User: The target is a plasmid stabilization protein from the Rhizobium/Agrobacterium group, and the binder is an antibody Fv.

Target: MKSYGVEYTSEASENITDLFEYVLDQSQNYTTATRYIDRLYEKCEAIGNAPFGGVARDDLSVGTRLAIFEKKVLILYSLLEDVIVITNVFHGAQDYLSLLRHGKSES

Starting design: VH: QVQLVQSGGGLVKPGGSLRLSCAASGFTHKYFQNSWIRQAPGKGLEWVSDIQLLSSNTEYADFVKGRLTISRDNVKNSMYLHMNSLRVEDTAVYYCARGFFVFDVWGQGTLVTVSA VL: EIVMTQSPGTLSLSPGETATLSCRASQMIRTGRLAWYQQRRGQAPRLLIYGASGRATDTPDRFRGSGSGTDFILTISRLEPEDFAVYYCQYQKRDIITFGQGTKLEIK

This is the structural model for those sequences.
Amino acid sequence: MKSYGVEYTSEASENITDLFEYVLDQSQNYTTATRYIDRLYEKCEAIGNAPFGGVARDDLSVGTRLAIFEKKVLILYSLLEDVIVITNVFHGAQDYLSLLRHGKSES
Amino acid sequence: QVQLVQSGGGLVKPGGSLRLSCAASGFTHKYFQNSWIRQAPGKGLEWVSDIQLLSSNTEYADFVKGRLTISRDNVKNSMYLHMNSLRVEDTAVYYCARGFFVFDVWGQGTLVTVSA
Amino acid sequence: EIVMTQSPGTLSLSPGETATLSCRASQMIRTGRLAWYQQRRGQAPRLLIYGASGRATDTPDRFRGSGSGTDFILTISRLEPEDFAVYYCQYQKRDIITFGQGTKLEIK
């Protein structure tokens, strides 16, 4: 079975960092937050084995697909030149449409 | 077990070069933010350089001025600090560390001595 | 650039006493990104407190962090011999990481 490499945009990296901070705040446990992010990476990497398993979201951008991690986290990605590119990662409580228009958050 | 194992270092003359290595065990380097932090003898901790998770985006403290370069090799699961044009004031123990905003895992430290 | 200022520089106490260490930021910072580290003589630093008040793995409950905005406190109750070390606060704004200059906690 062909497996695609998985890459992440700068925005996705920032989203994952923000998700870590959110989970850390909610769980109040650094190890729990780290393990949660480890599972998120496993999910993102697994997209490379089944790139068409997500839901098409061409309404957001042509070629964009959506995967769900643990019912709460939205993973936006595309398949470009035989590479999966994770473009964004949002928690379901976020207004991700607004965040997509404004780009990254800052602290 | 999650750990960072450092190697490299040693004695060099001013103007010289060294490469410090930091190998990850029990985790994947690119999934975390990674930094080099140094400590001159008898002094406090000083941030040197950072490489962001996933991407190759890097940042450096102002005193680096292009003399030190951080890099990551995802195949070897290792991070490096390439040190050039070394000065006596660069004498310090250099630590690598990983985390998210805060550093939960630190390497054991590598001594760099720059003296005539 | 944010400057993290620690006080006192040196604190001399006896085992059993309570230590209060201060860290002040030059401007308002996100509490979730403030950390404290312990460094014992001859060792690498280790994460002690994250998010200003959360205890890292294996941090005893006698270590308590607090504060917000610009002023942060680390309190160490019932000092043990192994607690006599140097303590650093740390913050990251965007991609720039800043440490305080350290507070040395030494045995009286």
């Amino acid at each position: 079975m062909k497996s695609y490499g998985v890459e992440y945009t700068s925005e996705a990296s920032e989203n994952i960092t923000d998700l870590f901070e959110y989970v850390l705040d909610q769980s109040q446990n650094y190890t729990t937050a780290t393990r949660y992010i480890d599972r998120l990476y496993e999910k993102c990497e697994a997209i490379g084995n089944a790139p068409f398993g997500g839901v098409a979201r061409d309404d957001l951008s042509v070629g964009t697909r959506l995967a769900i991690f643990e019912k709460k986290v939205l993973i936006l990605y595309s398949l470009l030149e035989d590479v999966i590119v994770i473009t964004n990662v949002f928690h379901g409580a976020q207004d991700y449409l607004s965040l997509l228009r404004h780009g990254k958050s800052e602290s | 077990q999650v750990q960072l194992v450092q190697s490299g270092g040693g004695l060099v003359k001013p103007g010289g070069s060294l490469r410090l290595s930091c190998a990850a065990s029990g985790f994947t380097h690119k999934y975390f933010q990674n930094s080099w932090i140094r400590q001159a003898p008898g002094k406090g901790l000083e941030w040197v350089s950072d490489i962001q998770l996933l991407s190759s985006n890097t940042e450096y403290a102002d005193f680096v001025k292009g003399r030190l370069t951080i890099s990551r090799d995802n195949v070897k699961n290792s991070m490096y600090l390439h040190m050039n044009s070394l000065r006596v004031e660069d004498t310090a123990v250099y630590y690598c560390a990983r985390g998210f905003f805060v550093f939960d895992v630190w390497g054991q430290g590598t001594l760099v001595t720059v003296s005539a | 650039e944010i400057v993290m200022t620690q006080s006192p520089g040196t604190l001399s106490l006896s085992p059993g006493e309570t230590a209060t260490l201060s860290c002040r930021a030059s401007q308002m910072i996100r509490t979730g990104r403030l950390a404290w580290y312990q460094q014992r003589r001859g060792q690498a630093p280790r994460l002690l407190i994250y998010g200003a008040s959360g205890r890292a793995t294996d941090t005893p409950d006698r270590f308590r962090g607090s504060g917000s905005g610009t002023d942060f406190i680390l309190t160490i109750s019932r000092l043990e011999p192994e607690d006599f070390a140097v303590y650093y606060c740390q913050y990251q704004k965007r991609d720039i990481i800043t440490f305080g200059q350290g507070t040395k906690l030494e045995i009286k």

How does this design sit?

Expert: It lies across a mostly helical surface. HC and LC mark the antibody's heavy and light chains, each numbered sequentially; unmarked residues are the target's.

In CDR-H3, HC Phe100 rests against Phe20, HC Phe101 against Thr17 and Glu21, and HC Val102 and HC Asp104 against Tyr30. HC Tyr31 and HC Leu54 meet Tyr41, while LC Arg30 and LC Arg33 form salt bridges with Glu21. All structures and binding effects here come from computation, not measurement.

User: What does HC Gly99Leu + LC Tyr50Phe do?

Expert: It brings a large predicted loss. Originally, HC Gly99 in CDR-H3 grazes Tyr30, while the framework residue LC Tyr50 lies against Leu24 and Tyr30 and hydrogen-bonds to the backbone of Gln28 and Tyr30. The variant cannot be placed reliably, so crowding by leucine and removal of the hydroxyl are only possible causes. The starting design remains the current lead.

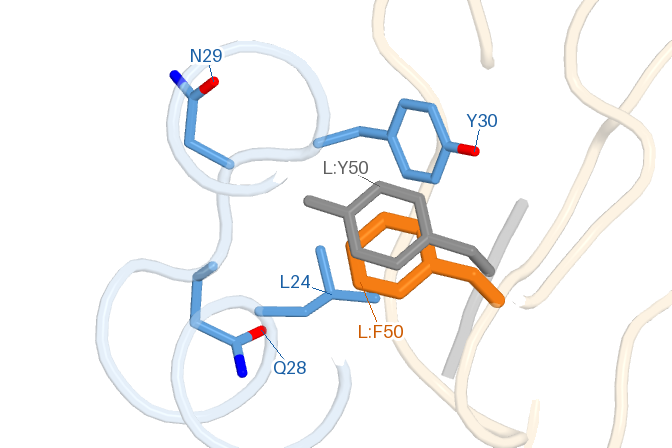
LC Tyr50Phe is shown near Leu24, Gln28 and Tyr30, with the old side chain gray, the new one orange and target residues blue. Each close-up shows one of several predicted models, with close polar atoms joined by dashes; the discussion ignores those that don't recur across predictions.

User: What about HC Leu53Tyr + HC Phe100Asp?

Expert: The predicted loss is again large. In the current lead, HC Leu53 in CDR-H2 touches Ile16 and makes a backbone hydrogen bond to Ser13. No dependable pose emerges for the variant. Replacing the ring beside Phe20 with a carboxylate may be costly, but the bulkier tyrosine could also contribute.

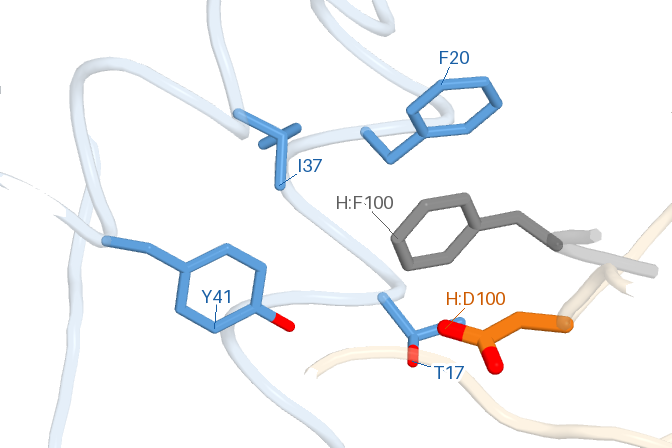
HC Phe100Asp is overlaid on the earlier pose, near Thr17, Phe20, Ile37 and Tyr41.

User: And HC Leu53Phe + HC Asp104Glu?

Expert: Predicted binding is about the same, so neither is kept. HC Phe53 has no lasting target contact, while HC Glu104 still meets Tyr30. The antibody repositions: HC Lys30 gains a salt bridge with Glu42, and the backbone hydrogen bond of HC Tyr31 moves from Tyr41 to Asp38. New and lost contacts may roughly cancel.

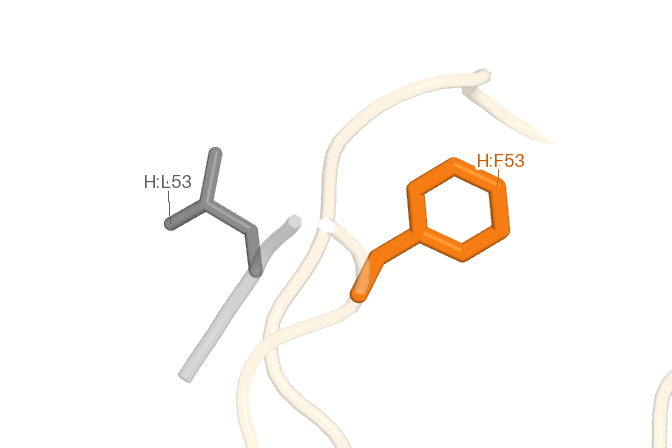
HC Leu53Phe is shown with the old binder overlaid on the new pose and no target residue close enough to draw.

User: How does HC Phe100Leu + HC Phe103Val fare?

Expert: This pair gives a predicted loss. Leucine still reaches Phe20, and HC position 103 has no stable target contact before or after, but HC Leu53 lets go of Ser13 and Ile16. Smaller side chains might alter how CDR-H3 seats the antibody, though their effects cannot be separated here.

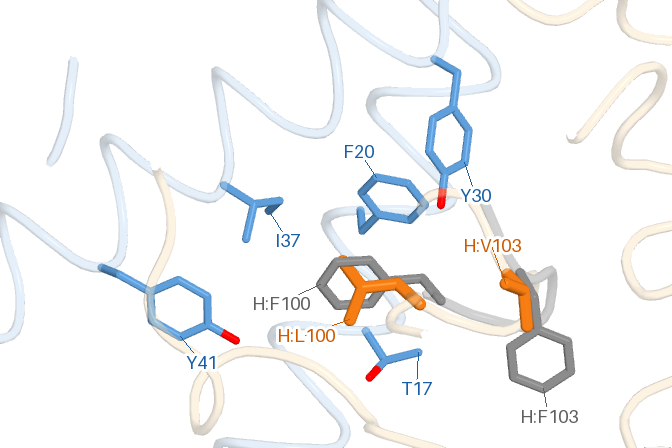
HC Phe100Leu + HC Phe103Val is shown with Phe20, Tyr30 and Ile37.

User: What happens with HC Phe100Lys alone?

Expert: A predicted loss follows. Lysine keeps the Phe20 contact and adds Thr34, Ile37, a backbone hydrogen bond to Tyr30 and a salt bridge with Asp38. However, the antibody moves, breaking the HC Tyr31 backbone bond to Tyr41 and the HC Leu53 contacts. Even with new light-chain salt bridges to Glu14 and Asp18, charge pairing apparently cannot replace the ring's fit.

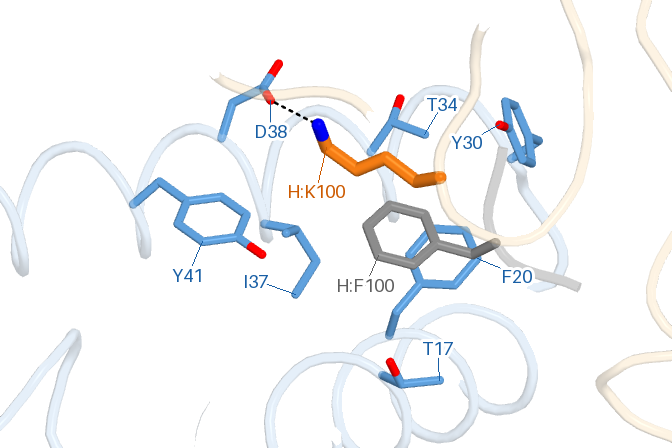
HC Phe100Lys appears among Phe20, Tyr30, Thr34, Ile37 and Asp38.

User: And HC Leu53Ile?

Expert: The prediction is essentially unchanged, and the current lead stays. Isoleucine touches Ser13 and Ile16 without leucine's backbone hydrogen bond to Ser13, suggesting that this bond is dispensable.

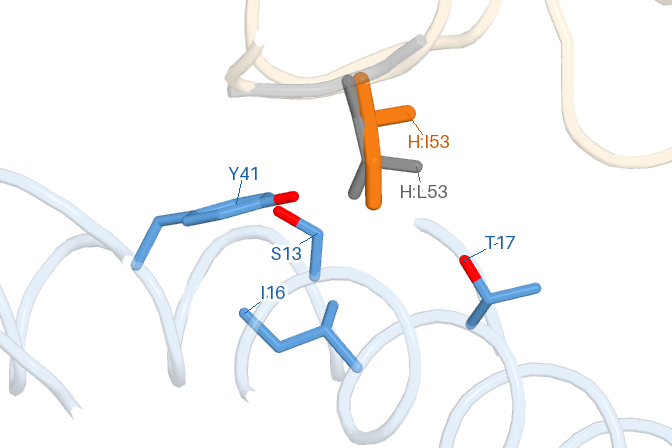
HC Leu53Ile is shown beside Ser13 and Ile16.

User: What does HC Asp104Leu do?

Expert: It is about neutral in the prediction and is not kept. Leucine lies against Tyr30 as aspartate does, so that contact seems not to need a charge. The antibody settles differently, gaining contacts with Thr34, Asp38 and Glu42 while giving up those of HC Leu53 and the backbone bond to Tyr41.

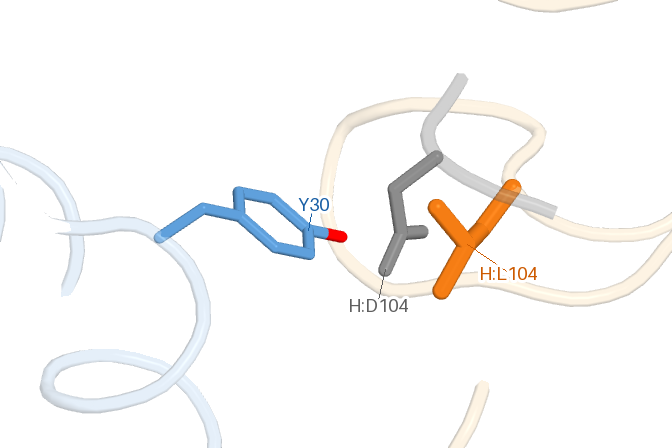
HC Asp104Leu is shown next to Tyr30.

User: How about HC Phe100Leu + HC Phe101Tyr?

Expert: The result is a predicted loss. HC Leu100 keeps Phe20 and adds Ile37; HC Tyr101 keeps Thr17 and Glu21 and adds Phe20. Elsewhere, LC Arg94 pairs with Glu14 and HC Leu53 leaves Ile16. These contacts do not readily explain the loss, although removing the HC Phe100 ring is a recurring suspect.

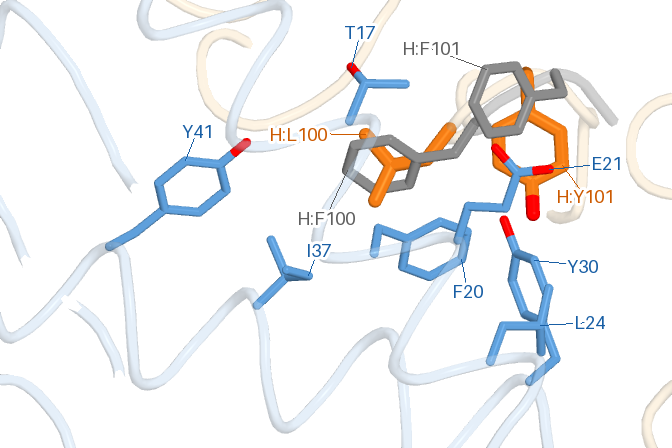
HC Phe100Leu + HC Phe101Tyr appears with Thr17, Phe20, Glu21 and Ile37.

User: What comes of HC Tyr31Phe + HC Ser55Asn?

Expert: Predicted binding holds level, so the current lead stands. In CDR-H1, HC Phe31 preserves the packing and backbone bond with Tyr41 and trades the hydrogen bond to Glu45 for simple contact. HC Ser55 only brushes Ser13, and asparagine stays similarly peripheral near Ser10 and Ser13. The tyrosine hydroxyl appears unnecessary.

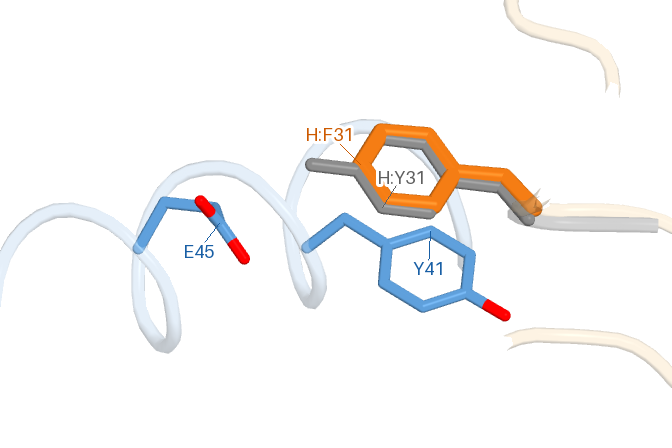
HC Tyr31Phe is shown with Tyr41 and Glu45.

User: And HC Phe100Gly?

Expert: That mutation causes a predicted loss. Glycine gives up Phe20 and only skims Thr17. The antibody slides, losing contacts with Ser13 and the LC Thr57 hydrogen bond to Thr31. The ring plausibly fills a hydrophobic space and steadies the whole arrangement.

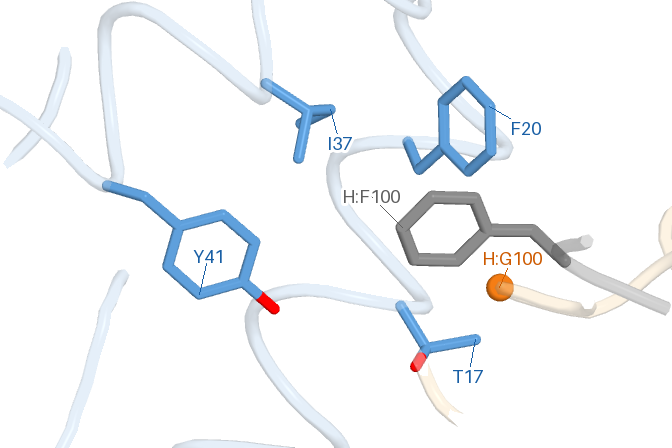
HC Phe100Gly is shown facing Thr17, Phe20, Ile37 and Tyr41.

User: What about HC Gly99Leu + HC Phe100Ile?

Expert: Together they produce a large predicted loss. With no trustworthy pose, the fate of the original contacts near Tyr30 and Phe20 is unknown. Both variants containing HC Leu99 fare badly, hinting that the loop needs glycine's small size or flexibility, but neither isolates it.

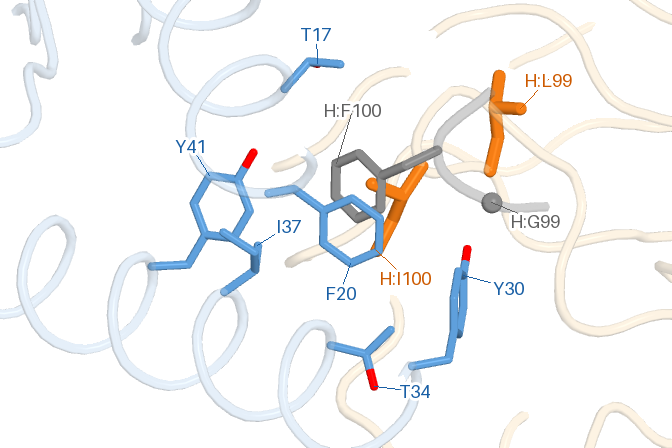
HC Gly99Leu + HC Phe100Ile appears near Phe20, Tyr30, Thr34 and Ile37.

User: How does HC Phe32Tyr fare?

Expert: It yields a predicted gain and becomes the current lead. Phenylalanine at this CDR-H1 position only grazes Thr34 and Asp38. Tyrosine settles against Thr34 and hydrogen-bonds to Asp38. The likely benefit is a hydroxyl donor within reach of the carboxylate, with the ring preserved.

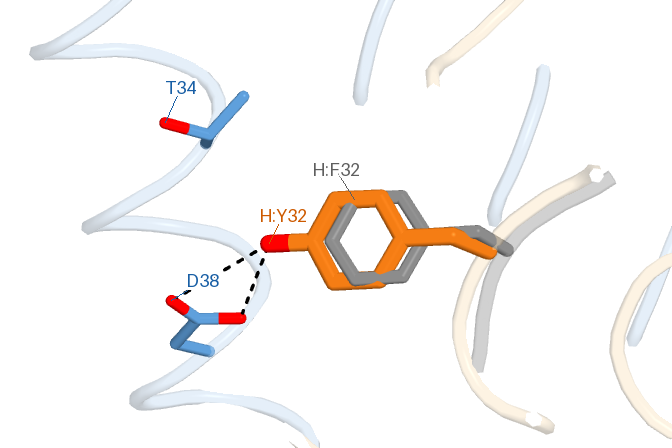
HC Phe32Tyr is shown beside Thr34 and Asp38.

User: On that background, what does HC Lys30Arg + HC Tyr31His do?

Expert: There is a further predicted gain, and both mutations join the current lead. HC Lys30 hardly reaches Val6, whereas arginine hydrogen-bonds to that strand residue's backbone and forms a salt bridge with Glu45. HC His31 keeps the Tyr41 packing and backbone bond but drops tyrosine's bond to Glu45. Arginine's broad guanidinium group suits bridging strand and helix, though the gain belongs to the pair.

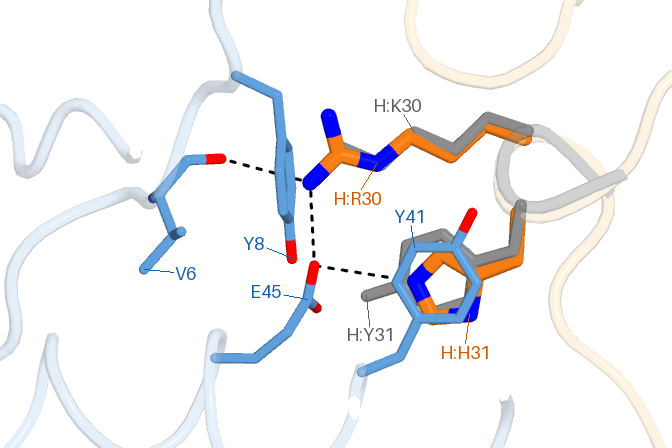
HC Lys30Arg + HC Tyr31His appears with Val6, Tyr8, Tyr41 and Glu45.

User: And LC Tyr50Asp?

Expert: Little changes in predicted binding, so tyrosine stays. Aspartate retains the Tyr30 contact but loses Leu24 and the bond to the Gln28 backbone. HC Val102 gains a backbone hydrogen bond to Tyr30, perhaps compensating. This tolerance casts more suspicion on HC Gly99Leu in its earlier pairing with LC Tyr50Phe.

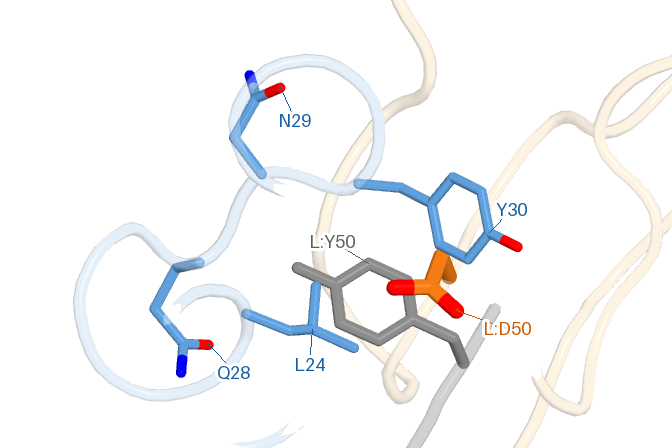
LC Tyr50Asp is shown near Leu24, Gln28 and Tyr30.

User: What happens with HC Leu54Asn + LC Gly32Lys?

Expert: The variant suffers a large predicted loss and is not kept. HC Leu54 nestles against Tyr8, Ser13 and Tyr41; asparagine replaces that packing with a hydrogen bond to the Tyr8 backbone. In CDR-L1, LC Lys32 pairs with Asp25, where glycine has no lasting contact. HC Phe101 gains Phe20, but HC His31 loses its backbone bond to Tyr41. Lost hydrophobic packing is a plausible cause, although the lysine may share the blame.

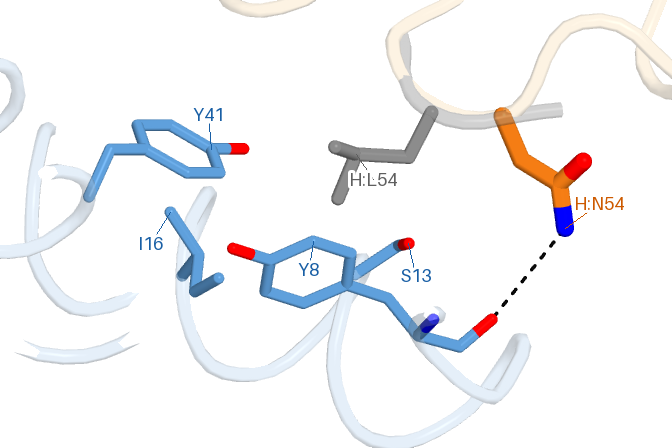
HC Leu54Asn is shown among Tyr8, Ser13, Ile16 and Tyr41.

User: Which design is best overall?

Expert: The one carrying HC Lys30Arg + HC Tyr31His + HC Phe32Tyr, all in CDR-H1. It shows a large predicted gain over the start, with a confidently modelled interface.

Final design: VH: QVQLVQSGGGLVKPGGSLRLSCAASGFTHRHYQNSWIRQAPGKGLEWVSDIQLLSSNTEYADFVKGRLTISRDNVKNSMYLHMNSLRVEDTAVYYCARGFFVFDVWGQGTLVTVSA VL: EIVMTQSPGTLSLSPGETATLSCRASQMIRTGRLAWYQQRRGQAPRLLIYGASGRATDTPDRFRGSGSGTDFILTISRLEPEDFAVYYCQYQKRDIITFGQGTKLEIK

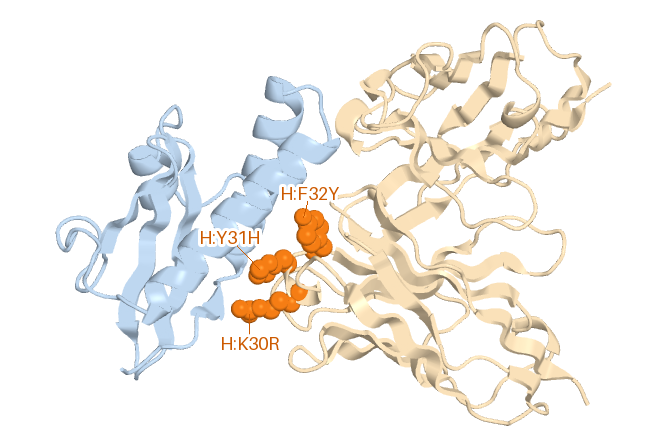
The whole final complex is shown with the target pale blue, the binder pale orange and the side chains that differ from the start as orange spheres.

User: What does this target want from a binder?

Expert: The predictions favor a hydrophobic center with well-placed polar groups around it. That means an aromatic HC Phe100 against Phe20 and Ile37, and probably a nonpolar HC Leu54 against Tyr8 and Tyr41. In CDR-H1, they favor HC Tyr32 donating a hydrogen bond to Asp38, and HC Arg30 reaching Val6 and Glu45 alongside the HC His31 ring on Tyr41. LC Arg30 and LC Arg33 supply positive charge at Glu21, though no variant tests them.

HC positions 53 and 104 and LC position 50 tolerate some change without predicted benefit. The predictions argue against small, aliphatic or charged replacements for HC Phe100 and, less certainly, against bulk at HC position 99 or a polar residue at HC position 54. They do not favor adding salt bridges at the expense of the central packing.